Interviewer: What is the target?

Designer: A ferroxidase from the Terrabacteria group, possibly just one domain of it. The binder is a 63-residue minibinder with two helices joined by a loop. Every structure and binding outcome here is a computed prediction, not a measurement.

Interviewer: The target sequence is: MLTRREGIQMNGLEQLVENFVLSLPCRDQSPFPEPEVSAPNKAYAQMLLDAFADGSSAELTAITQYIHHHLTIKDDPYAAELELCISLVEMQHLEVIGELIEKLGGELRYWRANRGYWQGSEVGYGETTAQKLRLDVFSEEAAIAAYQMLIQEIQDPKIQAVLMRIVRDEQVHLRLFMEALSRYS

The starting binder is: MKKFKTPREKRIEELQKKKNKARDKLQEASKENPGGQLTPEELKLLKELMKYSQQIDDLERQQ

A model of the two together, with the target as the first chain:
Amino acid sequence: MLTRREGIQMNGLEQLVENFVLSLPCRDQSPFPEPEVSAPNKAYAQMLLDAFADGSSAELTAITQYIHHHLTIKDDPYAAELELCISLVEMQHLEVIGELIEKLGGELRYWRANRGYWQGSEVGYGETTAQKLRLDVFSEEAAIAAYQMLIQEIQDPKIQAVLMRIVRDEQVHLRLFMEALSRYS
Amino acid sequence: MKKFKTPREKRIEELQKKKNKARDKLQEASKENPGGQLTPEELKLLKELMKYSQQIDDLERQQ
Repeated sequence: MLTRREGIQMNGLEQLVENFVLSLPCRDQSPFPEPEVSAPNKAYAQMLLDAFADGSSAELTAITQYIHHHLTIKDDPYAAELELCISLVEMQHLEVIGELIEKLGGELRYWRANRGYWQGSEVGYGETTAQKLRLDVFSEEAAIAAYQMLIQEIQDPKIQAVLMRIVRDEQVHLRLFMEALSRYS
Repeated sequence: MKKFKTPREKRIEELQKKKNKARDKLQEASKENPGGQLTPEELKLLKELMKYSQQIDDLERQQ
């Protein structure tokens, strides 16, 4: 949720953006919990970097991969728009994870754990529409597994509630990508 | 010790193992068909993955 800024400089913009994300059909419809933490914890912040920008299953990788597929899928308008829809939900996930990292005392950068910055080579580009959809299915499976591991390892119930809610979105994404892929038989 | 997993949790664990197996087989089959339409075997594996995913989701959404 966007916070109100000083005075009335951006009246309505925060609510408009929030309402747009909530209107997306490619997300779970249950309420999203506030991104809160029980206490600062830099070890937990470090662990959440895996979901933020570290590796092929991270939110930054998903956003950029799905936007690339949206732009490059020319023969399947439905798949192209599905890619865009899901990428916008992944941007919400990136924002939420980022807020948790900062509240835990971590520094936000698009870096891989301990070693350098995220790189475009993390993206599963693909060549054909079917290949891109296969990559998307595998990316969502990996993301679900990664989040489930974090839920088991992080012992903060407020963080766990947020991560479980994100997993509900990823399950919707997986279903939608699998349905789209199944059309290529 | 026997009471640490509910029947629901045990069922989810069983389904997760089946889902992982289907996913791994699909990934392996996809290496053999990098650019083409789904083969009948790939489609079968995808449908299994879809089925197990839905069953897990249904159980996780119930209280």

Where is the site?

Designer: Mainly on two helical stretches of the target, A130 to E141 and R168 to S182, with T128, Y184 and S185 in loops. It mixes charged residues, such as R134 and E141, with hydrophobic F138, M178 and L181. Replacements are always in the binder, and numbers above 63 always belong to the target.

Interviewer: Round one tries E42M/L43G/L49R/E60K. What happens?

Designer: This is a far poorer predicted binder than the start, which remains the incumbent. The binder gives up E42's salt bridge to the target's R134, L43's packing on S185, L49's on M178 and E60's hydrogen bond to Q171. No reliable pose emerges, and blame cannot be divided among the four.

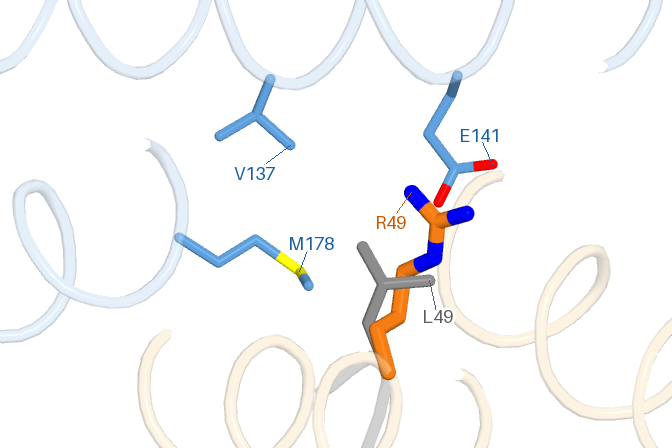
L49R overlaid on the starting pose near V137, E141 and M178, with the old side chain gray, the new one orange and target residues blue. In every panel, a dashed line is a polar contact in that particular model; a bond that most other predictions lack is treated as absent in the text.

Interviewer: Round two is Q37P/L49M.

Designer: The pair is predicted to strengthen binding greatly and becomes the incumbent. In the second helix, M49 keeps leucine's contact with the target's M178 and also reaches E141, plausibly because methionine is longer and more flexible. P37 only grazes the target, as glutamine did, but may stiffen the loop. The backbones of N33 and P34 now hydrogen-bond to R134, while P34's bond to Q131 and R61's packing on R168 disappear. Neither replacement can claim the gain alone.

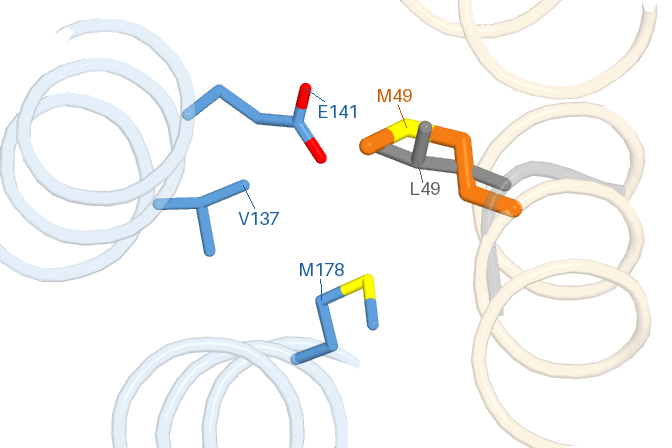
L49M beside the target's V137, E141 and M178.

Interviewer: What about S30Q/D57H in round three?

Designer: Predicted binding is essentially unchanged, so the incumbent stays. The binder adopts a different pose. Position 30 loses its packing on the target's F138, while position 57, previously just brushing Q171, packs on F138 instead. One contact may compensate for the other.

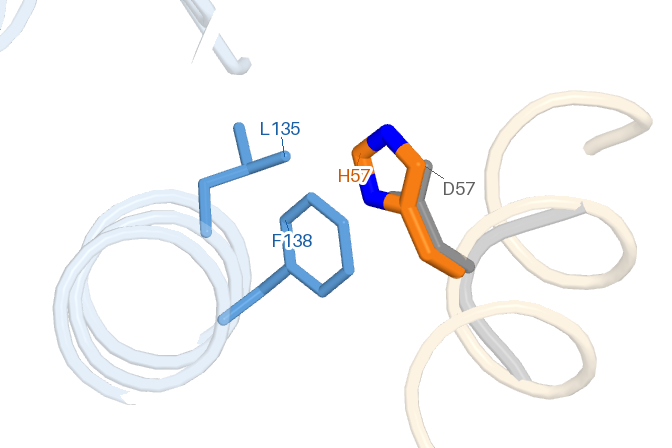
D57H near the target's L135 and F138, with the earlier binder overlaid on the variant's pose.

Interviewer: Round four brings N20H/L38E.

Designer: They are predicted to weaken binding sharply, leaving no dependable pose. N20 hardly meets the target, but L38, in the loop, nestles against L181, Y184 and S185 and shares a backbone hydrogen bond with Y184. Putting a charge into that partly hydrophobic spot is the likelier problem.

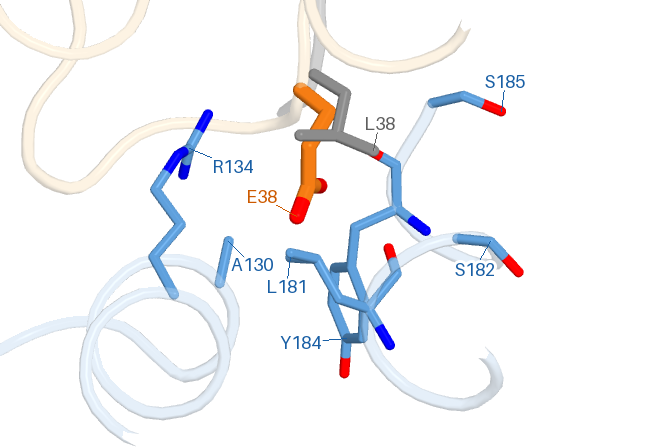
L38E overlaid on the incumbent's pose near the target's L181, Y184 and S185.

Interviewer: And round five, P37M/L38A/Q54I/E60Q?

Designer: The result is a much poorer predicted binder, with its placement unresolved. P37, Q54 and E60 have only marginal target contacts. Alanine removes most of L38's packing surface, and losing proline may loosen the loop, though these effects aren't separated.

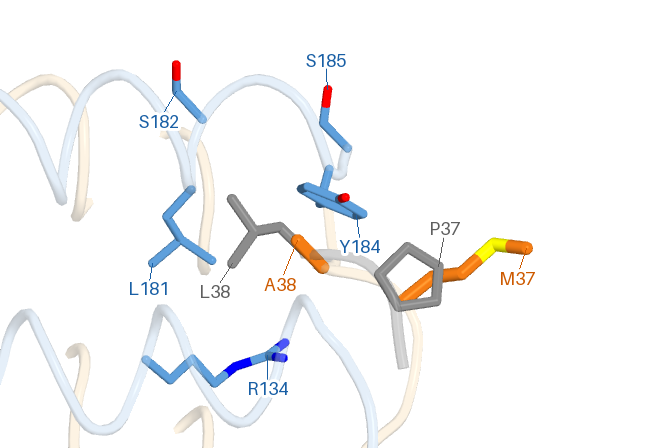
L38A and P37M overlaid on the incumbent's pose near the target's R134, L181 and Y184.

Interviewer: Round six combines K19R/L38I/S53D/E60F.

Designer: Binding is predicted to weaken greatly, and no convincing complex forms. Arginine could in principle preserve K19's salt bridge to the target's E141, and isoleucine keeps position 38 hydrophobic, but both change shape. S53D also brings a charge near L174 and M178, while E60 had little contact to lose. Any of them could contribute.

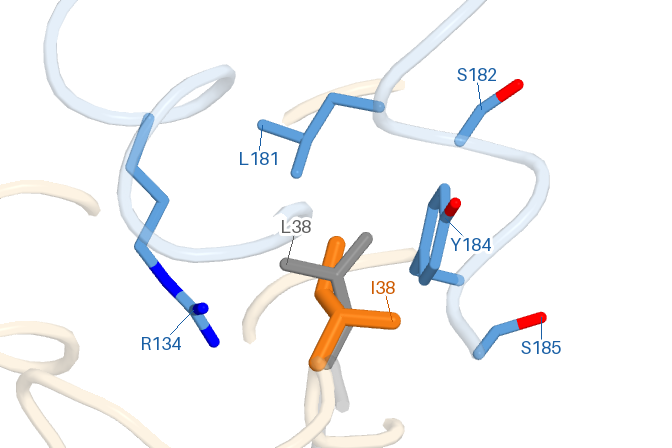
L38I overlaid on the incumbent's pose near the target's L181, Y184 and S185.

Interviewer: How does R23N/S30P/E42M/L43I fare in round seven?

Designer: It is a far poorer predicted binder, without a trustworthy pose. Two salt bridges are removed, R23 to the target's E141 and E42 to R134. Proline may also distort the first helix where S30 meets F138, and isoleucine reshapes the side chain resting on S182 and S185.

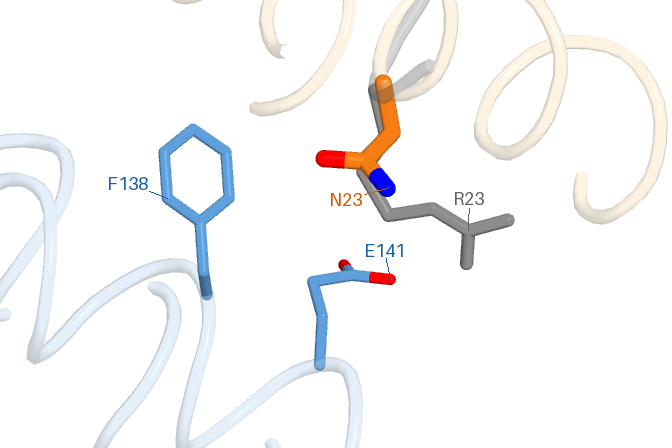
R23N overlaid on the incumbent's pose near the target's F138 and E141.

Interviewer: Round eight is E42W/M49H.

Designer: These replacements are predicted to weaken binding severely, and the pose becomes uncertain. Tryptophan cannot supply E42's negative charge opposite the target's R134. Histidine is more polar and less pliable than methionine, so it may fit poorly between E141 and M178.

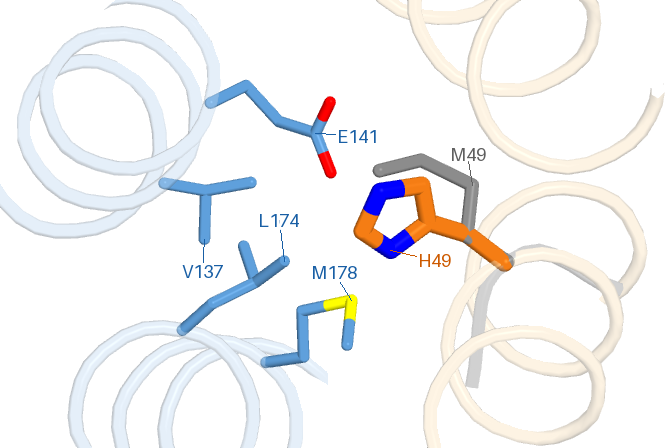
M49H overlaid on the incumbent's pose near the target's E141, L174 and M178.

Interviewer: Round nine tries S30T/P34D.

Designer: Again we have a much poorer predicted binder with no settled pose. Threonine adds a branch where S30 meets the target's F138. P34 bonds to R134 through its backbone, which aspartate could also do, so proline's contribution may be holding that backbone in place.

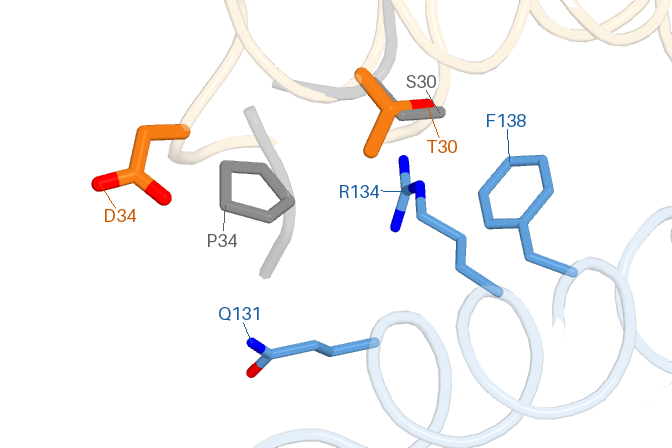
P34D and S30T overlaid on the incumbent's pose near the target's Q131, R134 and F138.

Interviewer: What does P34D/R61Y do in round ten?

Designer: It is predicted to weaken binding considerably. Position 34 loses steady contact, and its backbone bond to the target's R134 goes, along with N33's. Y61 packs on R168, removing a clash of positive charges but sacrificing a salt bridge to the target's D28. With P34D common to this round and the previous one, I suspect the loop.

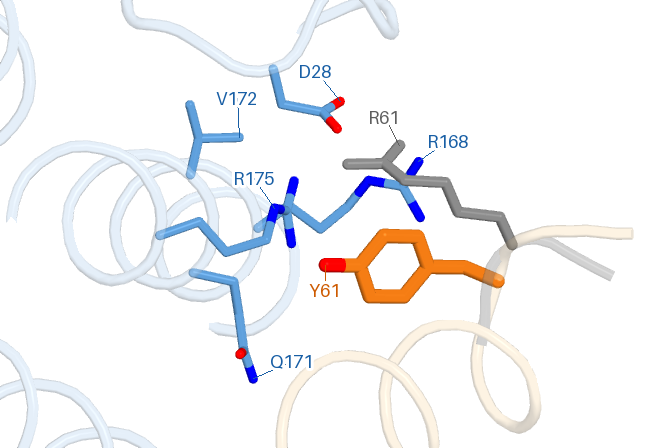
R61Y near the target's D28, R168 and Q171.

Interviewer: Round eleven has E42D/L43I/Q54R/R61M.

Designer: That makes a far poorer predicted binder, with no reliable placement. Aspartate keeps E42's charge but may be too short for the target's R134. Methionine at 61 cannot pair with the target's D28, arginine at 54 adds positive charge near R175, and L43's packing is altered too.

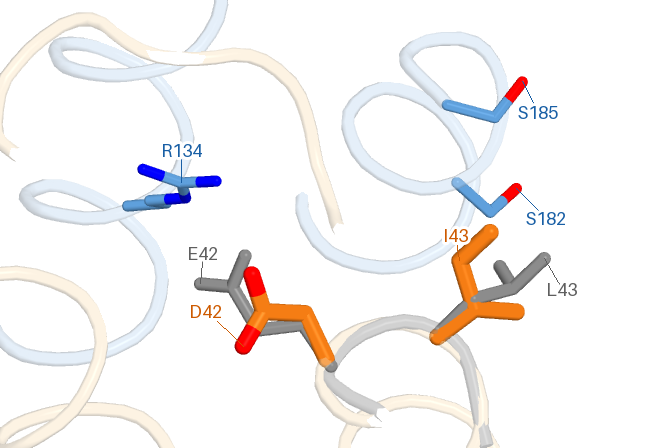
L43I and E42D near the target's R134, S182 and S185.

Interviewer: And L43S/L46M in round twelve?

Designer: A large weakening of binding is predicted, with the pose left in doubt. In the incumbent, L46 lies against the target's M178, L181 and S182, and L43 against S182 and S185. Shrinking one and reshaping the other may disrupt this continuous patch.

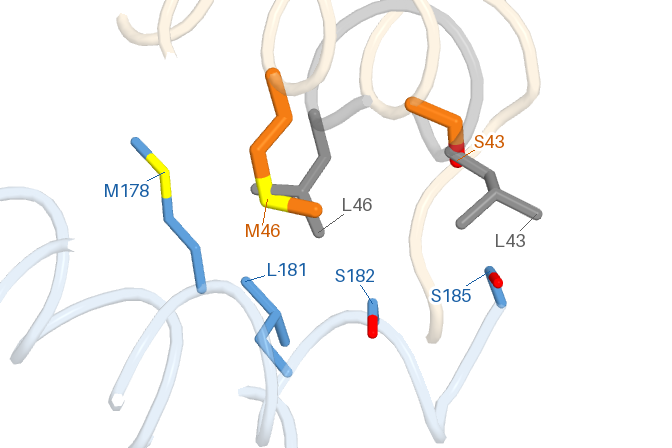
L46M and L43S near the target's M178, L181, S182 and S185.

Interviewer: Round thirteen tries P34E/G36N.

Designer: This variant is a much poorer predicted binder. N36 retains glycine's backbone hydrogen bond to the target's R134, but E34 loses proline's and merely skims T128, Q131 and R134. An acid near arginine seems no substitute for the right loop shape, which either replacement could disturb.

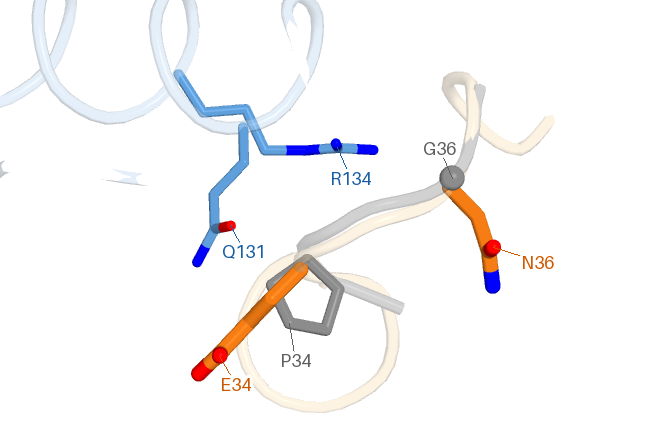
G36N and P34E near the target's Q131 and R134.

Interviewer: Round fourteen is R23Y/L38F/E42D/R61V.

Designer: Together they are predicted to weaken binding greatly, and no clear pose results. The binder loses the charges pairing with the target's E141 and D28 at positions 23 and 61, and shortens the one facing R134. Phenylalanine may also be too bulky for L38's place against L181 and Y184.

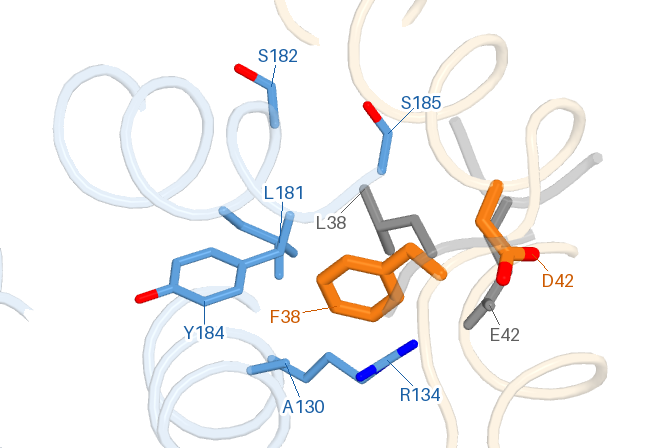
L38F and E42D overlaid on the incumbent's pose near the target's R134, L181 and Y184.

Interviewer: Round fifteen is Q27R/L43E/S53H/R61Y.

Designer: This is a better predicted binder, and it becomes the incumbent. Where S53 barely reached the target, H53 packs against Q171, L174, R175 and M178 and hydrogen-bonds to Q171's backbone. A polar ring suits that mixed surface, making it a plausible contributor, though it isn't isolated. R27 keeps the F138 contact, E43 keeps S185 but not S182, and Y61 again trades the salt bridge to the target's D28 for packing on R168. P34 gains packing on Q131 and M50 on S182, while N33's bond to R134 is lost.

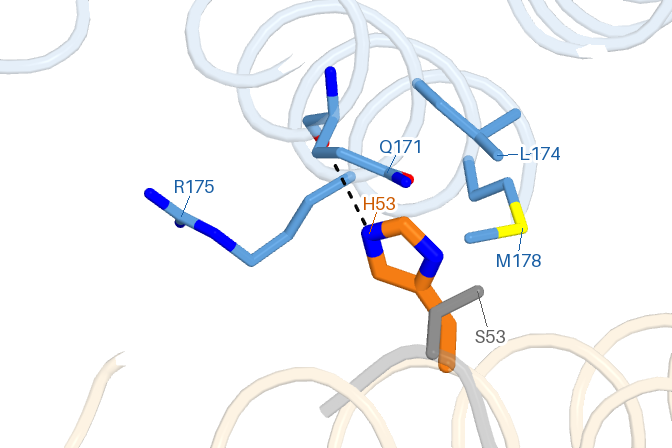
S53H beside the target's Q171, L174, R175 and M178.

Interviewer: What about L38M/L46I in round sixteen?

Designer: Although chemically mild, they yield a far poorer predicted binder in a different pose. Both positions leave the target's L181: M38 moves to A130, Q131 and R134, losing the backbone bond to Y184, and I46 moves to Q131 and L135. Side-chain shape seems to matter here as well as hydrophobicity.

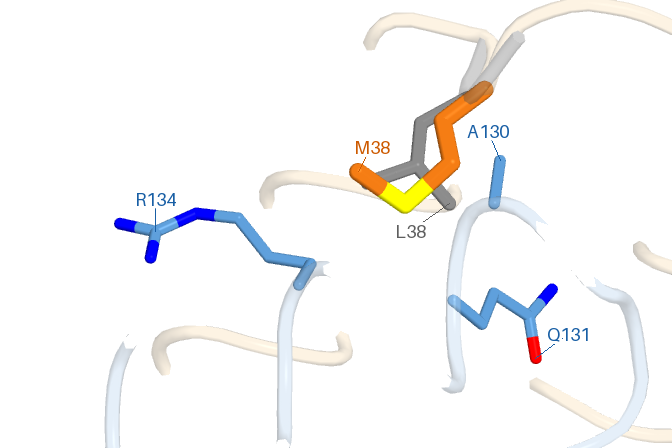
L38M near the target's A130, Q131 and R134, with the earlier binder overlaid on the variant's pose.

Interviewer: Round seventeen tries K19F/K47Q.

Designer: That is predicted to weaken binding. F19 packs on the target's E141, L174 and M178, but the salt bridge is gone, as is M49's packing on E141. H53 gains a hydrogen bond to Q171, and position 47 stays peripheral. The new contacts apparently don't repay those losses.

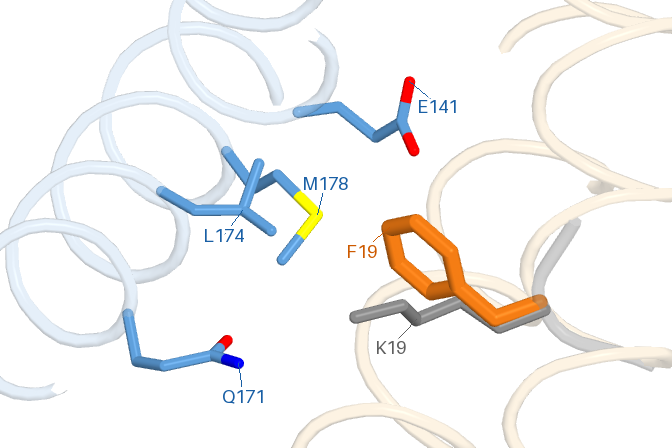
K19F near the target's E141, L174 and M178.

Interviewer: Round eighteen is M50L/H53N.

Designer: The pair gives a much poorer predicted binder. L50 keeps only the target's M178, dropping E179 and S182, and N53 loses histidine's hydrogen bond and barely reaches R175 and M178. Y61 leaves R168, although S30 regains F138. Both shorter side chains probably leave this surface underfilled.

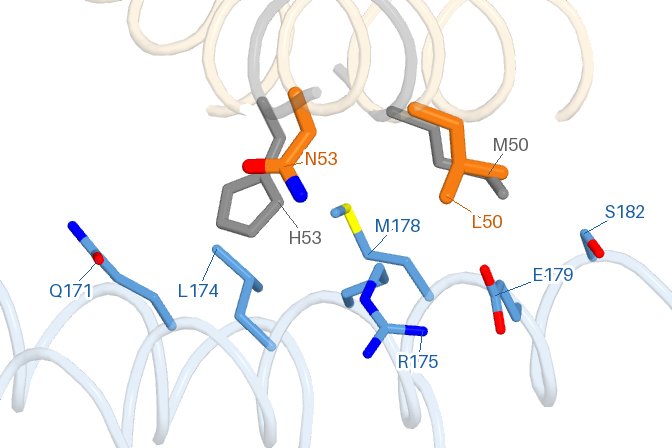
H53N and M50L near the target's Q171, R175, M178, E179 and S182.

Interviewer: Which design is best overall?

Designer: The one from round fifteen, carrying Q27R/Q37P/L43E/L49M/S53H/R61Y. It is a far better predicted binder than the start, with a confidently modelled interface.

Its sequence is: MKKFKTPREKRIEELQKKKNKARDKLREASKENPGGPLTPEEEKLLKEMMKYHQQIDDLEYQQ

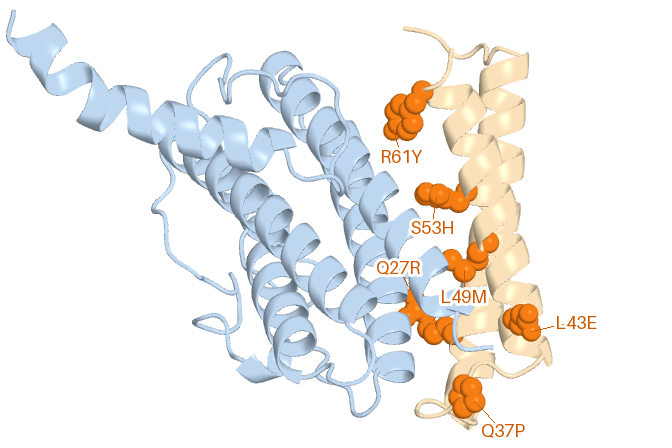
The whole final complex, with the target pale blue, the binder pale orange and side chains that differ from the start as orange spheres.

Interviewer: So what does this target want from a binder?

Designer: The predictions favor complementary charges, with binder K19 and R23 facing the target's E141, and E42 facing R134. They favor L26 and R27 against F138, and a proline- and glycine-rich loop at 34 to 37 whose backbone bonds to T128 and R134. Leucines at 38 and 46 cover the patch around L181, methionines at 49 and 50 cover M178, and histidine at 53 fits between Q171 and M178. Positions 43 and 61 accommodate glutamate and tyrosine.

They disfavor removing or shortening the charged partners of E141 and R134, putting an acid at 34, shrinking 50 and 53, or replacing L38, even with another hydrophobic residue. Because every replacement comes with others, these preferences are inferences from combinations.